# Tracing mutations at the interface of a minibinder and an Acinetobacter START domain

The starting design is an 82-residue helical minibinder that lies against a START domain-containing protein from Acinetobacter, mainly through its third and fourth helices. All structures and outcomes here are computed, and none comes from an assay.

Target sequence: MLLSLLTTQSTSAEQARLKINKQNIKVWTYQTSRNPAASYKAETVFNVPLERAVALIMDVERAQQWVPYMGKISILNRDDQAGEFLLHVVMDLPFPLKDRDLIIQSKITRERNGTVNIRNRGMADSRFSQPDYIRLQDYQGDWTFQRLGANKVKVTTMGYVNPEGSLPISFMNMFVEQQPYQMLKIMRSELERPMYINAKLPVAIQ

Starting binder sequence: SREAFVRRMKRILERFEKRMAGKSPELAREAREVLATIDKAVKDGDFDELIELFRKLAQDADGDDYREVMQAYFLLAYVMAN

Co-folded model of the target and the binder:
């Protein structure tokens, strides 16, 4: 099990460097043999119930309102009983970069100890072609929610994206560090919205 | 052109600096540090210091302020490639 975690997560055991430690948010970057750009891990603790944090991240269509550079998200397919979703995601990037899009397979699970995981993987899928976008396929975006108390949750996000195109690595690495930091920072206020106060876990992981 | 992108990057940061002067003196100072480094980075073809200064500015900015900083930063991708 430990070896499986090391091989599947591309994690801190291999060369993580702490890049941001600010406002109780930590961001590490690391390299793997598969990844020309840096992979990231970011974490913080929120003073809200685990259910609320999960509900915010599961509210994928609203992500356009608060996630930097997130465009429209469409749910192409959903299976609420299995906790599985197929998403089309647009990234509205600033000039001079062309916008990107992805087809993402998303799955939510719950461990026996109560930890919730959301796994997101880019898919090679020619359906829903968008000729004005650069289609990304090589993408990972995972979320882990560990209950620390009735109103306290540790949230970790880990991932990687191959942005396609010939972008300078040092340019990309700065962006790779900033995105998860900014997301976790914004989540503090988003978690306080009334719509999440009484959130319950999805049926798939009850 | 590269020169046009550099001018656009500077205009964004100059507008940002002026807007921050009455809102956040720290962000205004950080923007001035970025501005002061652009010409040297372009002349030398060595962008490491400029990227570090952008990193600090972006980390300290929130919301729409962060987006404006990154709008300037994304112009650097073109400048570095040319």
């Amino acid at each position: 099990m430990l070896l499986s975690l090391l091989t599947t997560q591309s994690t801190s055991a291999e060369q993580a460097r702490l890049k941001i430690n600010k406002q109780n948010i930590k961001v590490w970057t690391y390299q793997t043999s598969r990844n020309p750009a840096a992979s990231y891990k970011a974490e913080t603790v929120f003073n809200v119930p685990l259910e609320r944090a999960v509900a915010l991240i599961m509210d994928v269509e609203r992500a356009q309102q608060w996630v930097p550079y997130m465009g429209k998200i469409s749910i192409l397919n959903r299976d609420d009983q299995a906790g599985e979703f197929l998403l089309h995601v647009v990234m509205d990037l600033p000039f001079p970069l062309k916008d990107r899009d992805l087809i993402i397979q998303s799955k939510i699970t719950r461990e026996r100890n109560g930890t919730v995981n959301i796994r997101n993987r880019g898919m090679a899928d020619s359906r829903f072609s968008q000729p004005d976008y650069i289609r990304l396929q090589d993408y990972q975006g995972d979320w882990t929610f560990q209950r620390l108390g009735a109103n306290k949750v540790k949230v970790t996000t880990m991932g990687y994206v191959n942005p396609e195109g010939s972008l300078p690595i040092s340019f990309m690495n700065m962006f790779v560090e900033q995105q998860p930091y900014q997301m976790l920072k914004i989540m503090r206020s988003e978690l306080e919205r009334p719509m999440y106060i009484n959130a319950k876990l999805p049926v798939a992981i009850q | 052109s590269r020169e046009a992108f550099v001018r656009r990057m500077k205009r964004i940061l100059e507008r940002f600096e002026k807007r921050m002067a009455g809102k956040s003196p720290e962000l205004a100072r950080e923007a001035r540090e970025v501005l002061a480094t652009i010409d040297k980075a372009v002349k030398d073809g060595d962008f490491d210091e400029l990227i570090e200064l952008f990193r600090k500015l972006a980390q300290d900015a929130d919301g729409d302020d962060y987006r404006e900083v990154m709008q300037a930063y994304f112009l650097l991708a073109y400048v570095m490639a040319n």

Binder helix 4 covers a largely hydrophobic surface formed by the target's helical Phe171, Met174 and Phe175 and its loop from Pro94 to Leu97, which binder helix 1 also reaches. Helix 3 and the following loop face more polar ground, forming salt bridges with the target's Lys22, Glu177 and Lys185.

Each trial is compared with the working design, meaning the best so far. Mutated positions always belong to the binder.

## Trial 1: Positions 66 and 77

Tryptophan goes in place of Tyr66, which touches the target's Pro68, Gln178 and Gln182 and hydrogen-bonds to Gln179. Serine replaces Ala77, next to target Phe171.

The pair is predicted to improve binding and becomes the working design. Trp66 gives up the hydrogen bond but keeps those neighbors and adds target Tyr69, while Ser77 also reaches target Pro168 and Ser170. The larger ring plausibly covers its site better, though either mutation could be responsible.

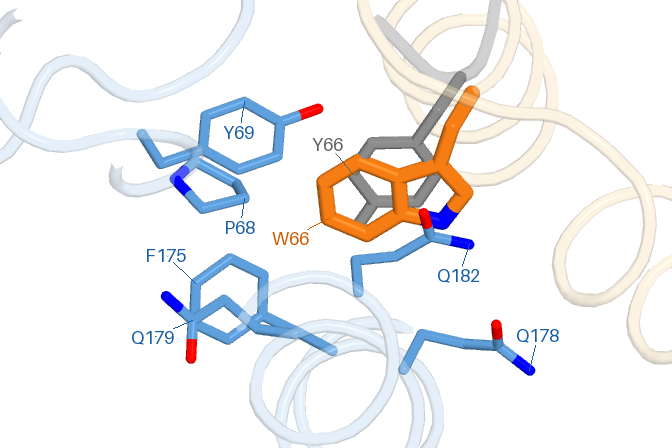
Tryptophan (orange) in place of Tyr66 (gray), with target residues in blue, including Pro68, Tyr69, Gln178 and Gln182. Each close-up shows one of several predicted models, with close polar atoms joined by dashes; the discussion ignores those that don't recur across predictions.

## Trial 2: Positions 8 and 77

Methionine replaces both Arg8, which rests on target Phe95, and Ser77, beside target Pro168, Ser170 and Phe171.

This variant ranks far worse. Met8 has no lasting contact with the target, and Met77 keeps the serine's neighbors. A long side chain may crowd position 77, but the contacts do not explain so large a drop.

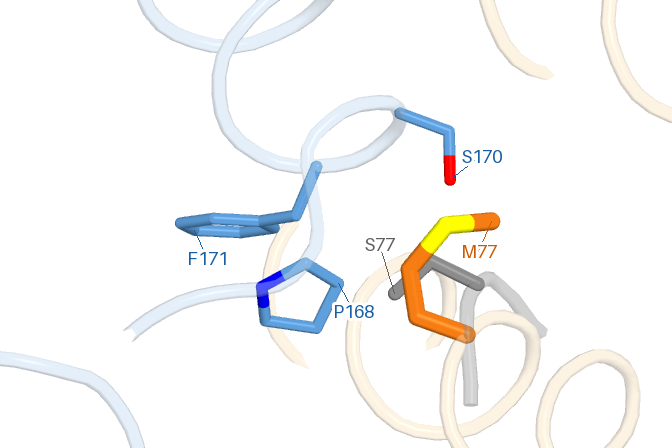
Methionine in place of Ser77, with target Pro168, Ser170 and Phe171.

## Trial 3: Positions 8 and 70

Valine goes in place of Arg8, the neighbor of target Phe95, and isoleucine in place of Met70, which lies across target Phe171, Met174, Phe175 and Gln178.

The change is predicted to be neutral and is not kept. Val8 loses touch with the target, and Ile70 meets only target Tyr69 and Phe171. Arg8 looks dispensable, and another hydrophobic residue seems acceptable at 70.

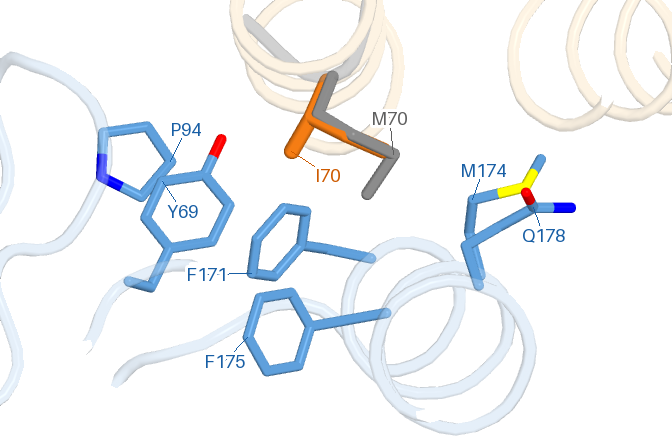
Isoleucine in place of Met70, with target Tyr69, Phe171, Met174 and Phe175.

## Trial 4: Positions 55 and 61

Lysine replaces Arg55, which touches target Met174 and forms a salt bridge with Glu177, near the like-charged Lys19. Histidine replaces Ala61, which makes backbone hydrogen bonds with target Gln182 and Lys185.

The variant comes out far behind in the prediction. It cannot be placed reliably on the target, so its contacts are unknown. Lysine keeps the charge but lacks arginine's flat, hydrogen-bonding guanidinium group, which might matter, as might the histidine ring.

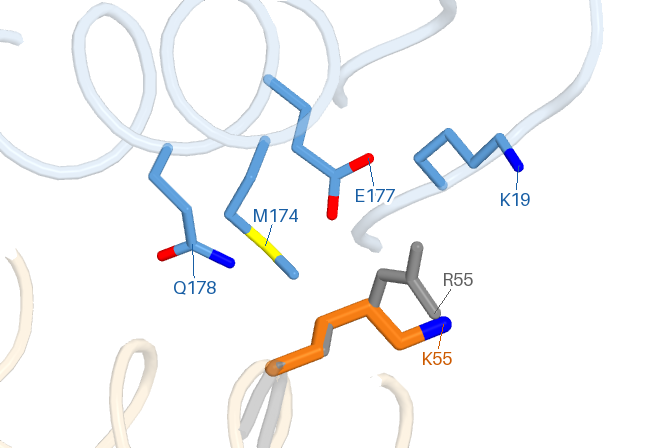
Lysine in place of Arg55, overlaid on the earlier design's pose, with target Lys19, Met174 and Glu177.

## Trial 5: Positions 8 and 77

Valine takes the place of Arg8, at target Phe95, and methionine that of Ser77, at target Pro168, Ser170 and Phe171.

Together they are predicted to impair binding. Met77 reaches target Leu97 and Leu167, but both it and binder Tyr73 lose contact with target Ser170. Since Val8 was tolerated in trial 3, Met77 is the likelier cause. The contacts do not show why the drop is milder than with Met8.

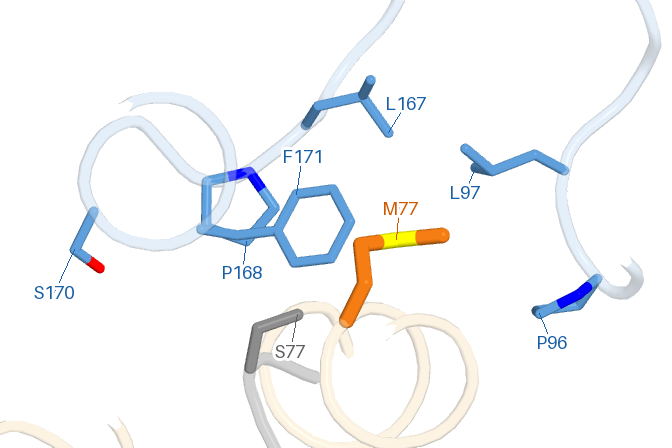
Methionine in place of Ser77, with target Leu97, Leu167, Pro168 and Phe171.

## Trial 6: Positions 55 and 77

Histidine goes in place of Arg55, the salt-bridge partner of target Glu177, and aspartate in place of Ser77, beside target Pro168, Ser170 and Phe171.

This is expected to reduce affinity sharply. His55 keeps a hydrogen bond to Glu177 but no salt bridge. Asp77 hydrogen-bonds to Ser170 and leaves Phe171, while binder Tyr73 loses its hold on Ser170. Removing an ion pair and putting charge by a nonpolar patch could both be costly.

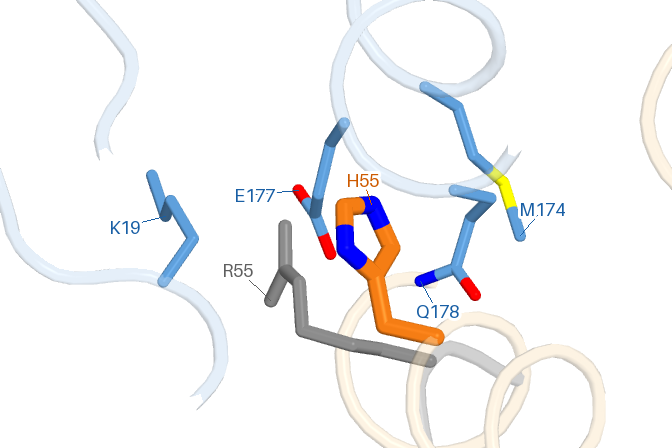
Histidine in place of Arg55, with target Lys19, Met174 and Glu177.

## Trial 7: Positions 61 and 80

Tyrosine replaces Ala61, with its backbone bonds to target Gln182 and Lys185, and glutamine replaces Met80, which only grazes target Ser170.

The design ranks worse. Gln80 gains a hydrogen bond to Ser170, but Tyr61 loses both backbone bonds and merely brushes target Lys22. Binder Ala58 and Gln59 also let go of target Gln178, suggesting that the ring displaces the end of helix 3.

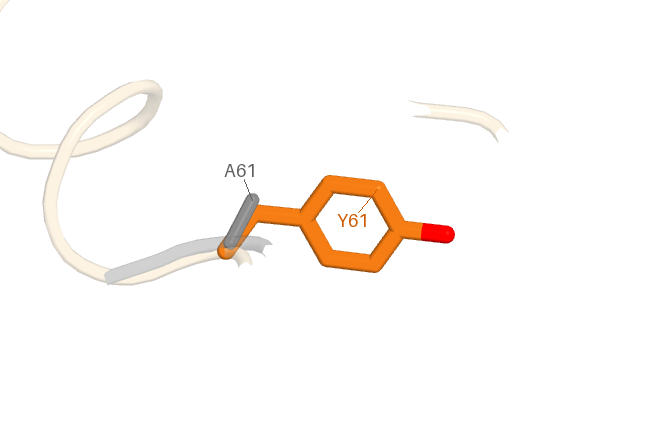
Tyrosine in place of Ala61, with the old binder overlaid on the new pose and no target residue near enough to draw.

## Trial 8: Positions 70 and 80

Glutamate goes in place of Met70, which covers target Phe171, Met174, Phe175 and Gln178, and glutamine in place of Met80, at the fringe of target Ser170.

The pair is predicted to be strongly deleterious. Glu70 hydrogen-bonds to target Tyr69 and Gln80 to Ser170, but the methionine's packing at 70 is gone. A carboxylate is costly to strip of water and probably suits this oily surface poorly.

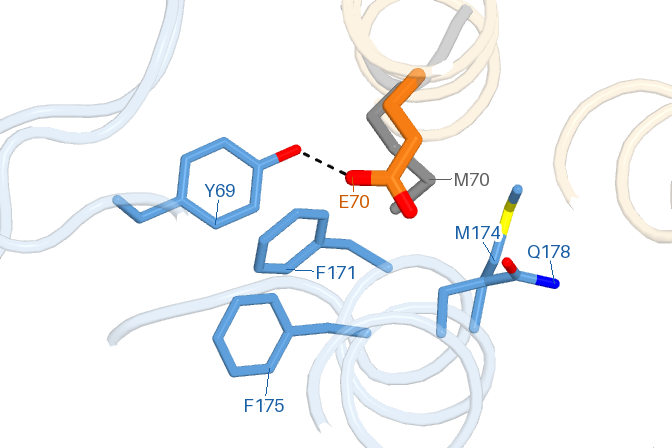
Glutamate in place of Met70, with target Tyr69, Phe171, Met174 and Phe175.

## Trial 9: Positions 58 and 70

Glutamine replaces Ala58, which touches target Gln178 and makes a backbone hydrogen bond with Gln182. Glutamate replaces Met70 over the patch around target Met174.

In the prediction, this variant comes out behind. Gln58 preserves the alanine's contacts, whereas Glu70 meets only target Tyr69 and Phe171. Isoleucine had those same neighbors without a penalty, which points to the charge as the problem.

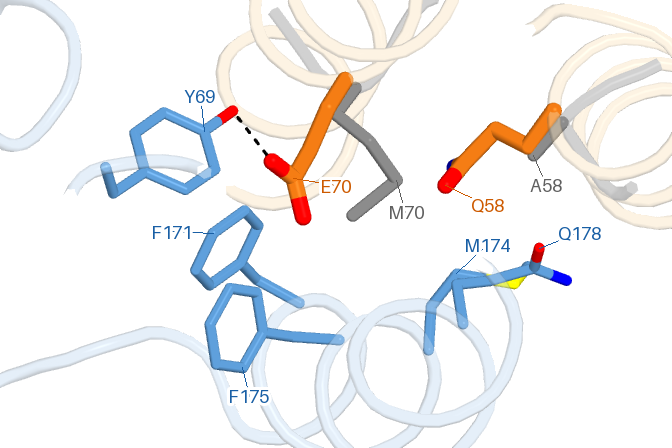
Glutamate in place of Met70 and glutamine in place of Ala58, with target Tyr69, Phe171, Met174 and Gln178.

## Trial 10: Positions 58 and 73

Phenylalanine goes in place of Ala58, by target Gln178 and Gln182. Leucine replaces Tyr73, which lies against target Ser170, Phe171 and Met174 and hydrogen-bonds to Ser170's backbone.

The mutations are predicted to impair binding severely. Leu73 keeps the hydrophobic neighbors but has no hydroxyl to bond with Ser170. Phe58 adds contact with Gln182, yet binder Gln59 and Ala61 lose backbone bonds to Gln178 and Gln182. The missing hydroxyl, the added bulk or both may be at fault.

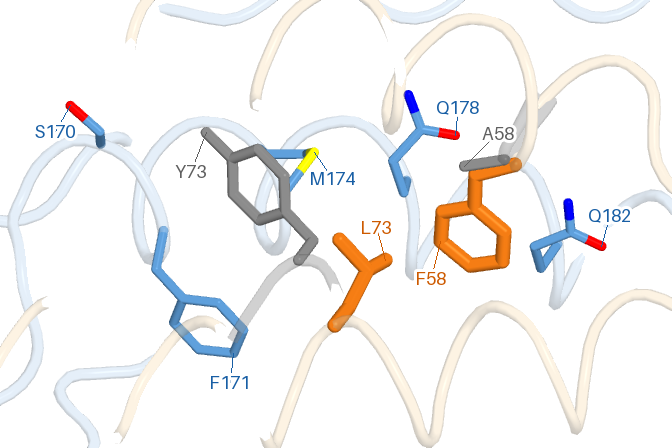
Leucine in place of Tyr73 and phenylalanine in place of Ala58, with target Ser170, Phe171, Met174, Gln178 and Gln182.

## Trial 11: Positions 67 and 74

Tyrosine replaces Arg67, which leans on target Tyr69. Alanine replaces Phe74, which sits among target Pro96, Leu97, Pro168 and Phe171.

The pair is expected to enhance affinity and joins the working design. Tyr67 meets both Pro68 and Tyr69 of the target, ring-shaped partners that suit an aromatic side chain. Ala74 touches target Pro94, Leu97 and Phe171, and binder Phe5 regains its starting contacts with target Phe95 and Pro96. Less bulk may let that loop settle better, but the two effects cannot be separated.

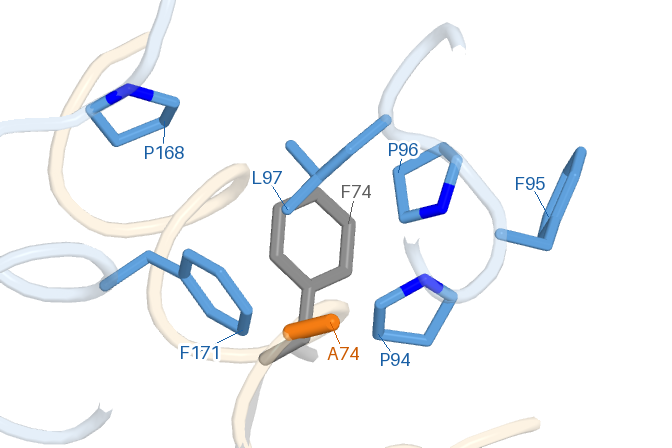
Alanine in place of Phe74, with the target loop from Pro94 to Leu97, Pro168 and Phe171.

## Trial 12: Positions 60 and 62

Arginine goes in place of Asp60 and proline in place of Asp62. These aspartates form salt bridges with target Lys22 and Lys185, respectively.

The variant ranks about the same and is set aside. Both bridges vanish, with Arg60 now near the like-charged Lys22 and Pro62 making no stable contact. These ion pairs apparently contribute little, perhaps because water competes for them.

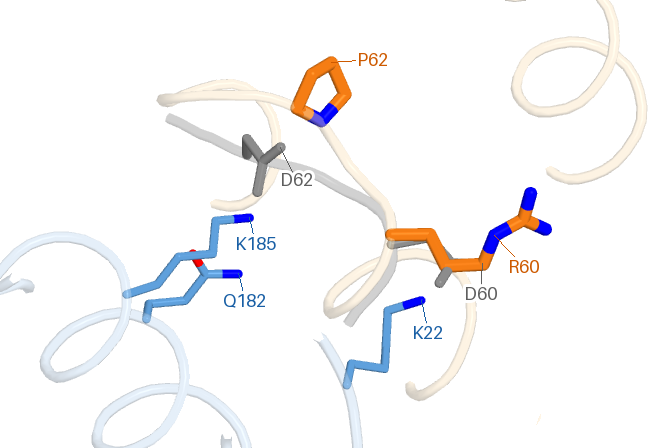
Arginine in place of Asp60 and proline in place of Asp62, with target Lys22, Gln182 and Lys185.

## Trial 13: Positions 5 and 74

Tyrosine replaces Phe5, against target Phe95 and Pro96, and serine replaces Ala74, against target Pro94, Leu97 and Phe171.

Predicted binding is essentially unchanged, and neither mutation is kept. Both residues retain their neighbors, and Ser74 adds a hydrogen bond to Phe95's backbone. That bond may only repay the water its hydroxyl gives up.

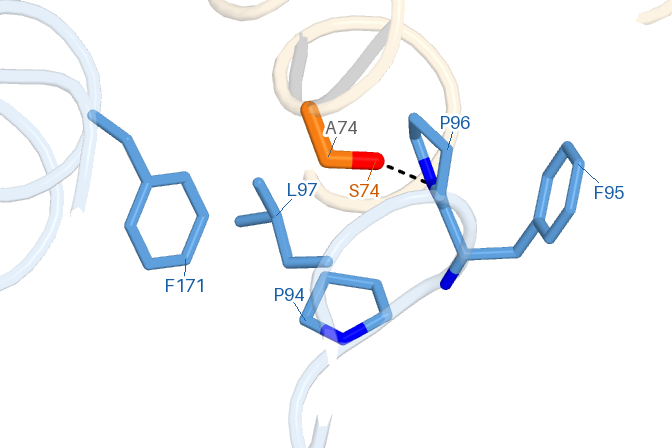
Serine in place of Ala74, with target Pro94, Phe95, Leu97 and Phe171.

## Trial 14: Positions 61 and 78

Isoleucine goes in place of Ala61, now backbone-bonded only to target Gln182, and leucine in place of Tyr78, which touches target Pro96.

The outcome is predicted to be neutral, so the working design stands. Ile61 has backbone bonds to target Gln182 and Lys185, and Leu78 adds target Leu97, while binder Phe5 leaves that loop. Position 61 can evidently take more than alanine, so size alone is unlikely to explain the histidine and tyrosine results.

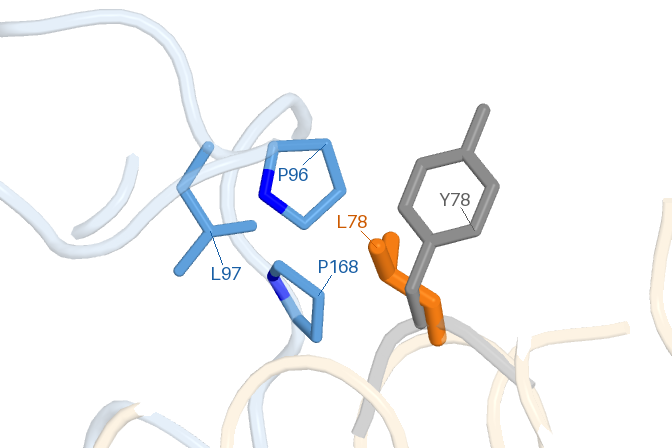
Leucine in place of Tyr78, with target Pro96, Leu97 and Pro168.

## Trial 15: Positions 66 and 67

Leucine replaces Trp66, which spans target Pro68, Tyr69, Gln178, Gln179 and Gln182. Isoleucine replaces Tyr67, against target Pro68 and Tyr69.

This combination is predicted to be deleterious. Leu66 keeps only Gln182 and Ile67 only Tyr69, so neither reaches Pro68. Hydrophobicity alone seems insufficient here, and broad rings probably bridge the target's loop and helix better.

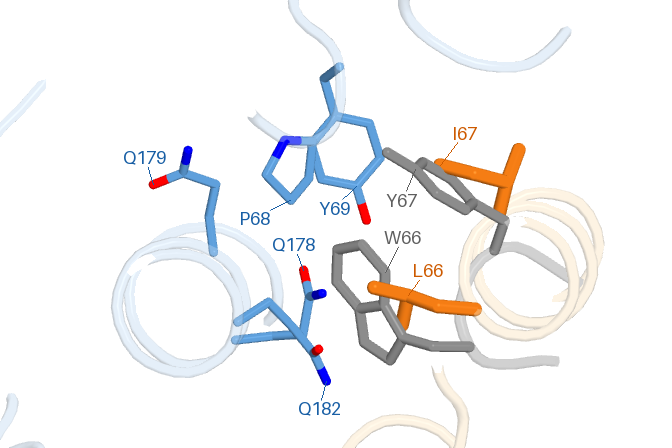
Leucine in place of Trp66 and isoleucine in place of Tyr67, with target Pro68, Tyr69, Gln178, Gln179 and Gln182.

## Trial 16: Positions 8 and 59

Valine goes in place of Arg8, at target Phe95. Lysine replaces Gln59, which touches target Ile20 and makes backbone hydrogen bonds with Lys22 and Gln178.

The prediction comes out level, and the variant is dropped. Val8 again sits clear of the target, while Lys59 reproduces the glutamine's contacts. A long, flexible side chain seems to serve at 59, charged or not.

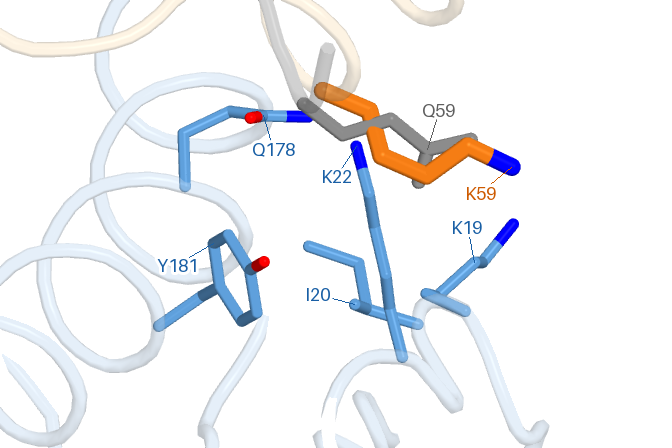
Lysine in place of Gln59, with target Ile20, Lys22 and Gln178.

## Trial 17: Positions 59 and 74

Tyrosine replaces both Gln59, beside target Ile20, Lys22 and Gln178, and Ala74, beside target Pro94, Leu97 and Phe171.

The result ranks worse. Tyr59 leans on Lys22 but loses the Gln178 bond. Tyr74 takes up the contacts phenylalanine once had, and binder Phe5 leaves target Phe95 and Pro96. This fits a preference for a small residue at 74, although Tyr59 may share the blame.

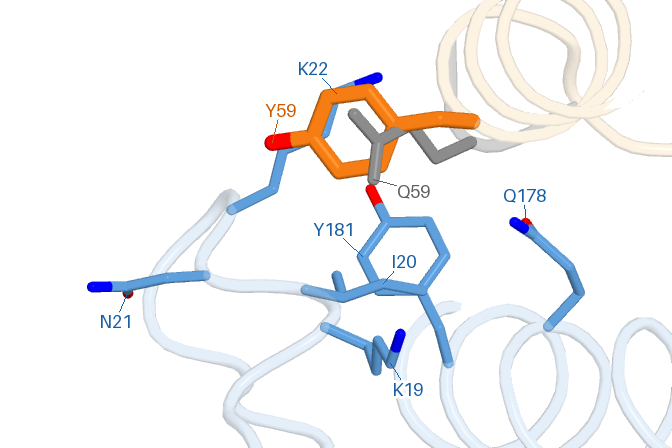
Tyrosine in place of Gln59, with target Ile20, Lys22, Gln178 and Tyr181.

## The final design and what the target favors

The best design overall is the one from trial 11, carrying Trp66, Tyr67, Ala74 and Ser77. It ranks better than the start, and its interface is predicted with confidence.

Final binder sequence: SREAFVRRMKRILERFEKRMAGKSPELAREAREVLATIDKAVKDGDFDELIELFRKLAQDADGDDWYEVMQAYALLSYVMAN

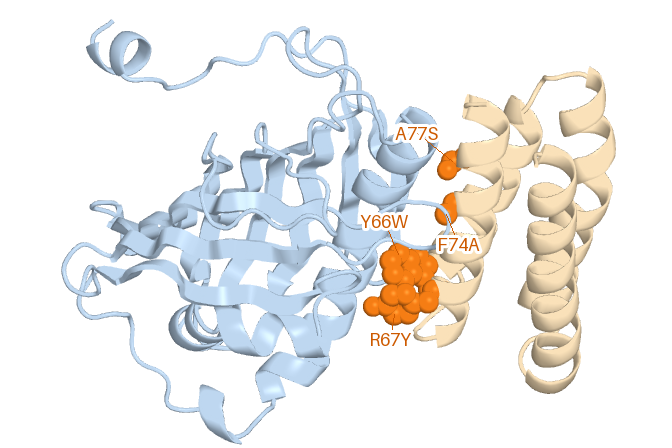
The final complex, with the target pale blue, the binder pale orange and side chains that differ from the start as orange spheres.

All mutations came in pairs, so preferences at single positions are inferences. The predictions favor an interface carried by binder helix 4, with aromatic rings at 66 and 67 against the target's Pro68 and Tyr69, and a hydrophobic residue at 70. They favor tyrosine at 73, over target Phe171 and Met174 and bonded to Ser170, and small, uncharged residues at 74 and 77. On helix 3, they favor keeping Arg55 paired with target Glu177. Arg8 and the salt bridges of binder Asp60 and Asp62 appear to matter less.

The predictions argue against glutamate at 70, methionine or aspartate at 77, and aromatic rings at 58, 59, 61 or 74.